Student: The target is the bacterial macrolide export ATP-binding/permease protein MacB: MANSRTVIQINGVSKHFGSGDNLTYALKDITLSVDRGEVLMLMGPSGSGKTTLLSIMGCILRPSSGTLAIDGIEATGLSARRLGALRLEHLGFIFQEYNLFPTLSVVDNILVALHLRGIKGAEARKRALTALESVGLEAKAESMPETMSGGQKQRLAIARALAGRPSIILADEPTAALDSANGKMIVELMTGLAHERDHCVVMVTHDPRTIGYADRMLTIEDGALAAAPTTPTDGGQ

The starting nanobody, numbered sequentially, is: QVQLQESGGGLVQPGGSLRLSCAASGSISDILVRGWYRQPPGKQREWVATITVIGKTKYADSVKGRFAISRDNAKNTVYLQMNDLKPEDTAVYYCNARTLFGSSWGQGTQVTVSS

Modelled complex:
Amino acid sequence: MANSRTVIQINGVSKHFGSGDNLTYALKDITLSVDRGEVLMLMGPSGSGKTTLLSIMGCILRPSSGTLAIDGIEATGLSARRLGALRLEHLGFIFQEYNLFPTLSVVDNILVALHLRGIKGAEARKRALTALESVGLEAKAESMPETMSGGQKQRLAIARALAGRPSIILADEPTAALDSANGKMIVELMTGLAHERDHCVVMVTHDPRTIGYADRMLTIEDGALAAAPTTPTDGGQ
Amino acid sequence: QVQLQESGGGLVQPGGSLRLSCAASGSISDILVRGWYRQPPGKQREWVATITVIGKTKYADSVKGRFAISRDNAKNTVYLQMNDLKPEDTAVYYCNARTLFGSSWGQGTQVTVSS
Repeated sequence: MANSRTVIQINGVSKHFGSGDNLTYALKDITLSVDRGEVLMLMGPSGSGKTTLLSIMGCILRPSSGTLAIDGIEATGLSARRLGALRLEHLGFIFQEYNLFPTLSVVDNILVALHLRGIKGAEARKRALTALESVGLEAKAESMPETMSGGQKQRLAIARALAGRPSIILADEPTAALDSANGKMIVELMTGLAHERDHCVVMVTHDPRTIGYADRMLTIEDGALAAAPTTPTDGGQ
Repeated sequence: QVQLQESGGGLVQPGGSLRLSCAASGSISDILVRGWYRQPPGKQREWVATITVIGKTKYADSVKGRFAISRDNAKNTVYLQMNDLKPEDTAVYYCNARTLFGSSWGQGTQVTVSS
């Protein structure tokens, strides 16, 4: 059982693919925990396992062995239905390519996500508008995503994740498609979600502009944690 | 892990009607948006119609007033009612289901409009 602030607990997790002589391990005996208010960055070369680890944290991919707990809930062995419910209740997702619905307005992109959680009507709209305000997009609520820059699209994706009030926000290369100024703005926003709003934030990133914002940085090499976590020095004040 | 199966395609004369069906199975609880796309001969796949989990619909300009998308939640099935069909509606029609994590596509059903 994790302490009161731990929202991700991974114990002895391995992940393999293939069978027999073609068995390969993407992750090898990973143990880690992540707390509320913490920014964890997962680093490593292409093919190291960092996205696999993020996907396991996201309940998108099942571990082959070991255990996963999310917000104190044992996730290992849950049915697909129960994993889906856990994702909807506890997890928010930020993607490099945004995953917005281009035929829906800005506010409607958030409302459809809230609907899956049973949040409807005036309450849903209020939460959506509040989330948009928190990322500076309140004036764009009725606009279409096609009229927006990449930085604005990523802020919308963040607002969509926030509207459900998840304990955990998982981001896969959230700045990789953004120019330098927008990338810095996005990482500052996500850091604030952890430090000011007490979310747990985990990012897979190789963007050097983000290094100074991590509370912890873990490097994964060949499926294993390569070194003890270190707190990055001041990299961007 | 959403599986989609289209049905209802066929040959029809100009001015005729068809109803396409798309049954969804698997991990359907994450689906936010269902839709229909089509690929005319020798052309790229194009969007036709969308219905969201909250029931909001939207249509491409080329099919407005002639096509209607609907959903039967009990059967996890989305329909495309196609009326006043024209030769330019000839295409393979694909249904689509989208979650935050990606899209699933059916294998397609042929609609041919000719005399």

Tutor: All structures and binding outcomes here are computed, not measured.

Student: The first candidate is I54V+T99I. The binder's I54, in CDR2, packs against target V112 and H115, while its T99, in CDR3, grazes target F101. Does the pair compromise recognition?

Tutor: Yes, predicted recognition is compromised. No reliable pose emerges, so neither substitution can be singled out. The starting design remains the parent.

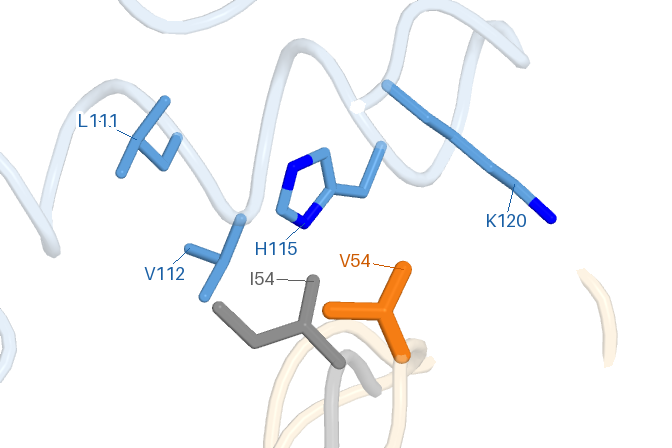
I54V near target L111, V112, H115 and K120, with the old side chain gray, the new one orange and the target blue. Each close-up shows one of several predicted models, with close polar atoms joined by dashes; only those that persist from model to model count as bonds in the text.

Student: The binder has its own F101, in CDR3, nestled against target I60, R87, F93 and F95. Is complex formation favoured or disfavoured by F101H?

Tutor: Disfavoured, in the prediction, and the pose is uncertain. Polar histidine probably suits this largely hydrophobic pocket poorly.

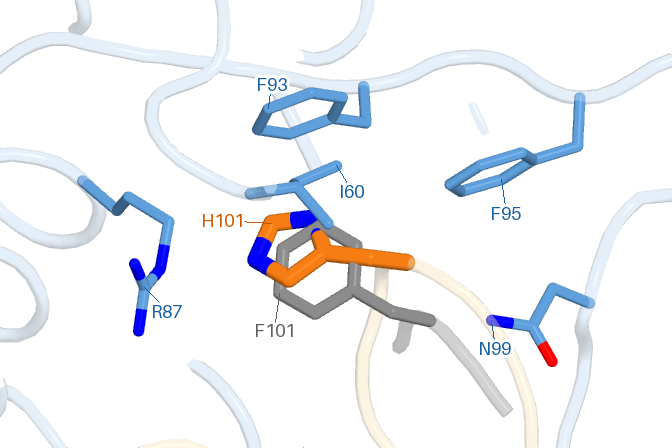
F101H with target I60, R87, F93, F95 and N99.

Student: Imagine changing only S27N, in CDR1, where the serine brushes target A80. How would affinity compare?

Tutor: Predicted affinity is roughly unchanged. Asparagine also just brushes A80, suggesting a peripheral position.

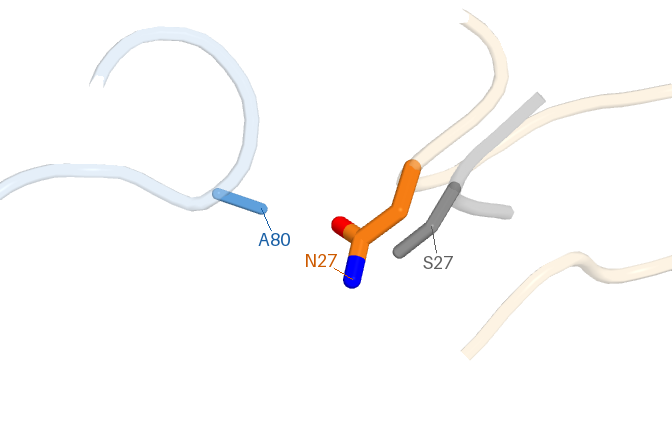
S27N beside target A80.

Student: The binder's V33, also in CDR1, rests on target F101. Which binds more strongly, V33T or the parent?

Tutor: Neither; they look equivalent in the prediction. Threonine touches target F101 and L104 only lightly, but its valine-like shape may be enough. The parent keeps valine.

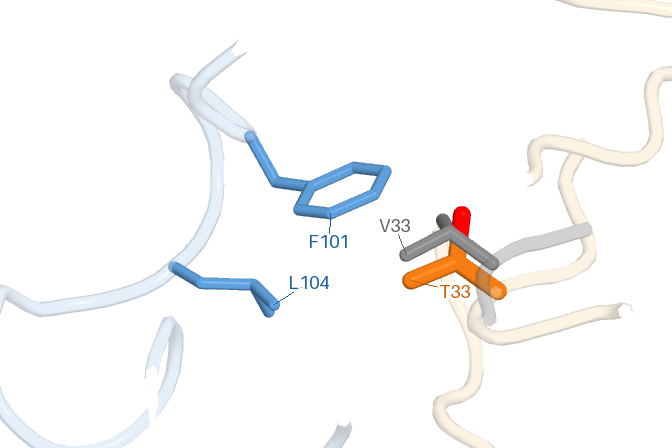
V33T with target F101 and L104.

Student: The binder's V53, in CDR2, lies against target V112, H115 and L116, and its backbone hydrogen-bonds to H115. Its F101 occupies the pocket by target F93 and F95. Would swapping the parent for V53W+F101M improve our hit?

Tutor: No, it is a predicted setback, with no dependable pose. Tryptophan may crowd the helix, or flexible methionine may fit the pocket poorly; the pair cannot tell us which.

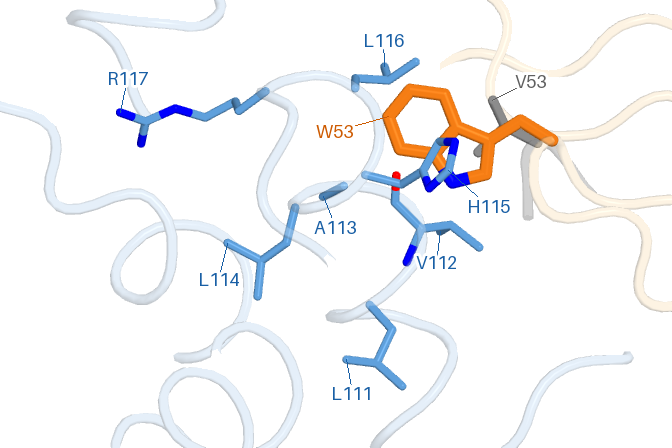
V53W, laid onto the parent's pose, with target residues L111 through R117.

Student: How would you characterise I54F, where the isoleucine contacts target V112 and H115?

Tutor: Favourable: predicted binding improves, and this becomes the parent. Phenylalanine keeps both contacts and reaches target L111, plausibly covering more of the helix. At target T103, the binder's T50 gains a hydrogen bond while its K58 loses packing.

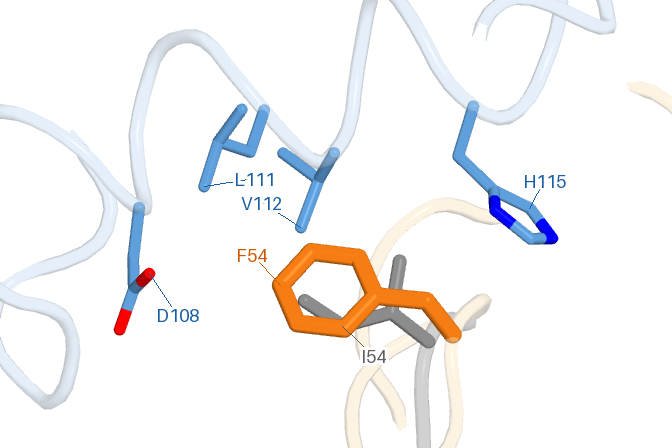
I54F with target D108, L111, V112 and H115.

Student: The binder's R98, in CDR3, leans on target F101. Does R98G compromise recognition?

Tutor: No, predicted recognition improves greatly, and R98G is carried forward. Glycine scarcely touches target F101. The binder's K58 regains its packing on target T103, and its V53 loses the hydrogen bond to H115. These contacts hardly explain so large a gain. Perhaps removing a bulky, charged side chain beside a hydrophobic surface lets the loop settle.

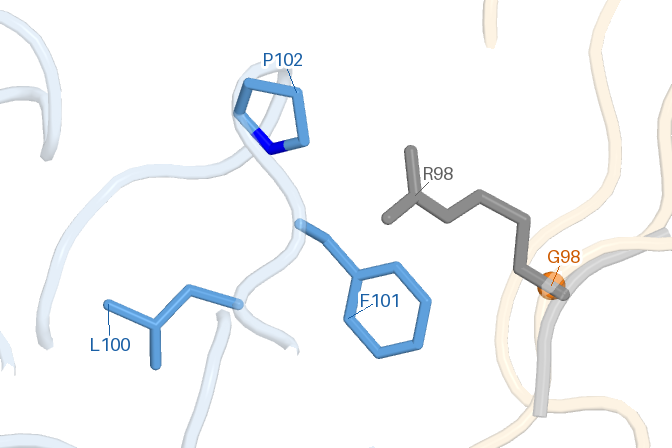
R98G with target L100, F101 and P102.

Student: The binder's K56, in CDR2, packs against target D108 and forms a salt bridge with it. Is complex formation favoured or disfavoured by K56T?

Tutor: Strongly disfavoured, by prediction. Short, uncharged threonine makes no lasting target contact, so losing the charge pair is the likely cause. Other contacts shift too: the binder's T52 leaves target V112, and its L100 trades F93 and F95 for A113. A new backbone hydrogen bond from binder T99 to target N99 does not compensate.

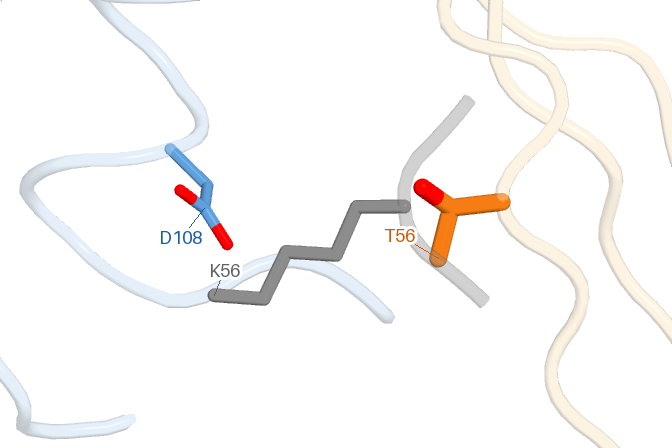
K56T opposite target D108.

Student: Imagine L32A+F101I. The binder's L32, in CDR1, touches target F101, V112 and L116, and its F101 still meets I60, R87, F93 and F95. How would affinity compare?

Tutor: Predicted affinity is higher, and both substitutions enter the parent. Alanine keeps target F101 and V112, while isoleucine keeps all the pocket contacts, so an aromatic ring seems unnecessary there. The binder's V53 picks up target L116, its T99 hydrogen-bonds through the backbone to N99, and its L100 moves from F93 and F95 to target F101. Binder K58 loses its packing on T103. Smaller side chains may let the loops reseat, but neither substitution can take the credit alone.

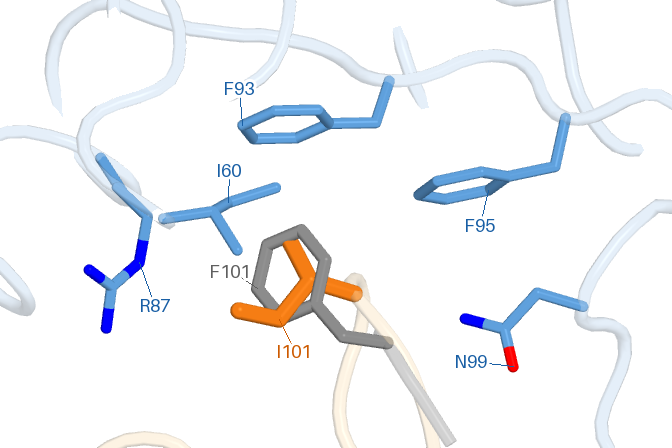
F101I with target I60, R87, F93, F95 and N99.

Student: The binder's F54 now covers target L111, V112 and H115. Which binds more strongly, the reversion F54I or the parent?

Tutor: Neither; they are predicted to be about equal, although isoleucine retains only H115. The ring helped earlier, so its value apparently depends on the rest of the interface. The parent keeps F54.

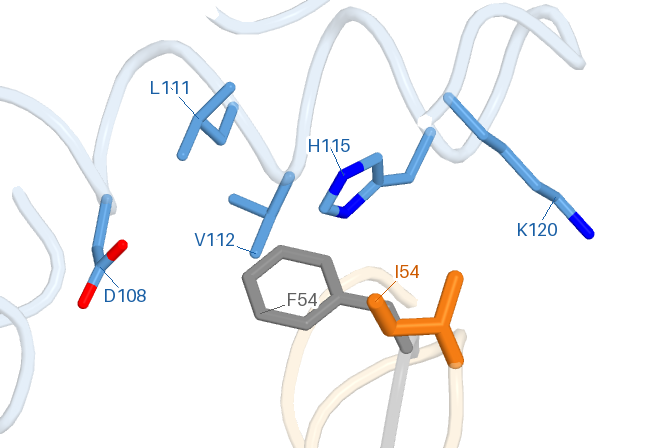
F54I with target D108, L111, V112, H115 and K120.

Student: The binder's D30, in CDR1, forms a salt bridge with target R87. Would swapping the parent for D30G improve our hit?

Tutor: No, it is a lateral change in the prediction. Glycine merely skims target L116, and the binder's I101 loses F95. Unlike the salt bridge at K56, this one appears dispensable.

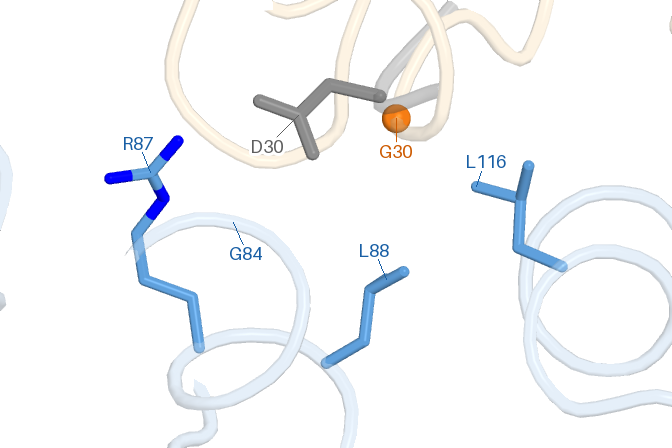
D30G with target G84, R87, L88 and L116.

Student: How would you characterise A32L+G98E? The binder's A32 sits on target F101 and V112, and its G98 hardly touches that same phenylalanine.

Tutor: Very unfavourable: predicted binding suffers badly. Leucine adds target A113 and L116, and glutamate presses on target F101, yet the binder's T99 loses its hydrogen bond to N99 and its L100 loses L116. Crowding, or a charge against the ring, may displace CDR3. That would fit the gain from R98G, though the two substitutions are not separated here.

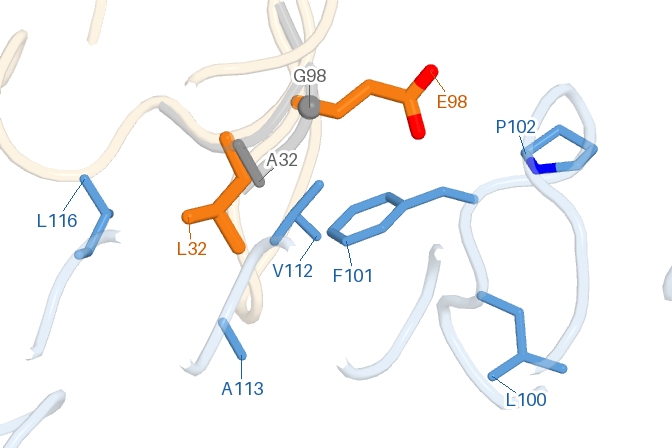
A32L+G98E with target L100, F101, P102, V112, A113 and L116.

Student: Does D30L compromise recognition, given the aspartate's pairing with target R87?

Tutor: No, predicted recognition is essentially unaffected. Leucine settles against target G84 and L88 instead, while the binder's V53 loses L116. Since glycine does about as well, this position probably contributes little. D30 stays.

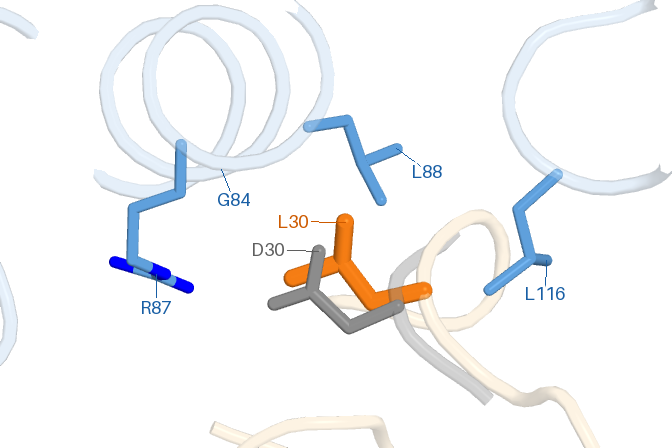
D30L with target G84, R87, L88 and L116.

Student: The binder's G102, in CDR3, has only a glancing contact with target N99. Is complex formation favoured or disfavoured by G102R?

Tutor: Neither, by prediction. Arginine only grazes target I60 and N99, and the binder's V53 again loses L116. There seems to be room for the side chain but little for it to grip.

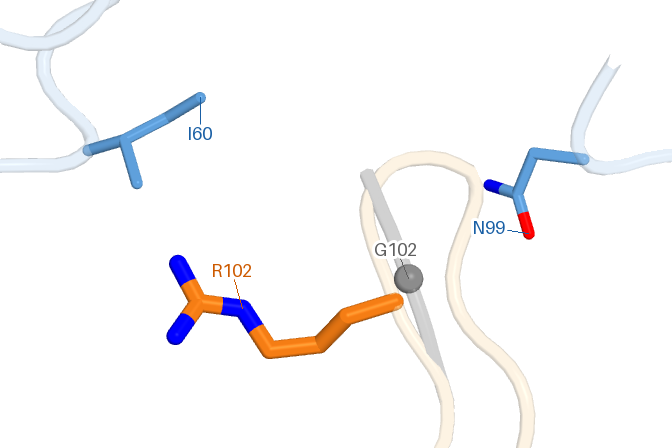
G102R with target I60 and N99.

Student: Imagine F54L, replacing the ring that lies on target L111, V112 and H115. How would affinity compare?

Tutor: Predicted affinity is comparable. Leucine keeps those contacts, though the binder's I101 loses target F95. A sizeable hydrophobic side chain seems sufficient in this parent, which stays as it is.

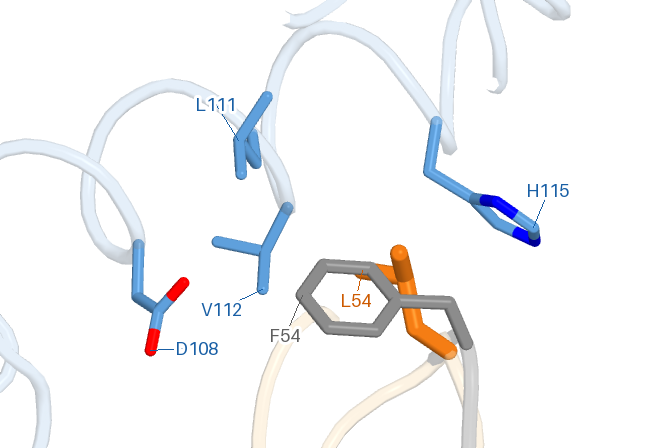
F54L with target D108, L111, V112 and H115.

Student: Which design comes out best overall?

Tutor: The one carrying L32A+I54F+R98G+F101I, which has a confidently modelled interface and is predicted to bind far better than the start: QVQLQESGGGLVQPGGSLRLSCAASGSISDIAVRGWYRQPPGKQREWVATITVFGKTKYADSVKGRFAISRDNAKNTVYLQMNDLKPEDTAVYYCNAGTLIGSSWGQGTQVTVSS

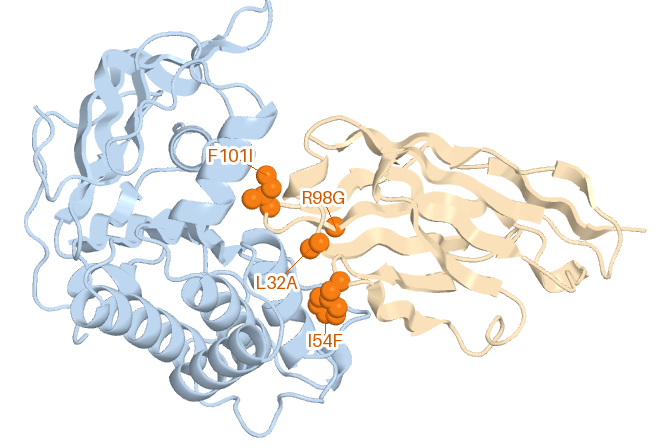
The final complex, with the target pale blue, the binder pale orange and the side chains that differ from the start as orange spheres.

Student: What does this target want from a binder?

Tutor: The predictions favour hydrophobic packing supported by a particular charge pair. In CDR2, binder K56 pairs with target D108, while T52, V53 and a sizeable hydrophobic residue at 54 cover the helix from L111 to L116. Phenylalanine, leucine and isoleucine perform similarly at 54 once the other improvements are present. Binder W47, T50 and K58 meet target T103, though they are not varied.

In CDR3, the predictions favour isoleucine or phenylalanine at binder 101, in the pocket formed by target I60, R87, F93 and F95. The backbones of binder T99 and L100 hydrogen-bond to target N99. Around target F101, small residues fare best: glycine at binder 98 and, on evidence from paired substitutions only, alanine at 32. Binder positions 27, 30, 33 and 102 tolerate the substitutions tried without gaining from them.

The predictions argue against threonine at 56, histidine at 101 and long, charged side chains at 98. They also disfavour I54V+T99I and V53W+F101M, but only as pairs.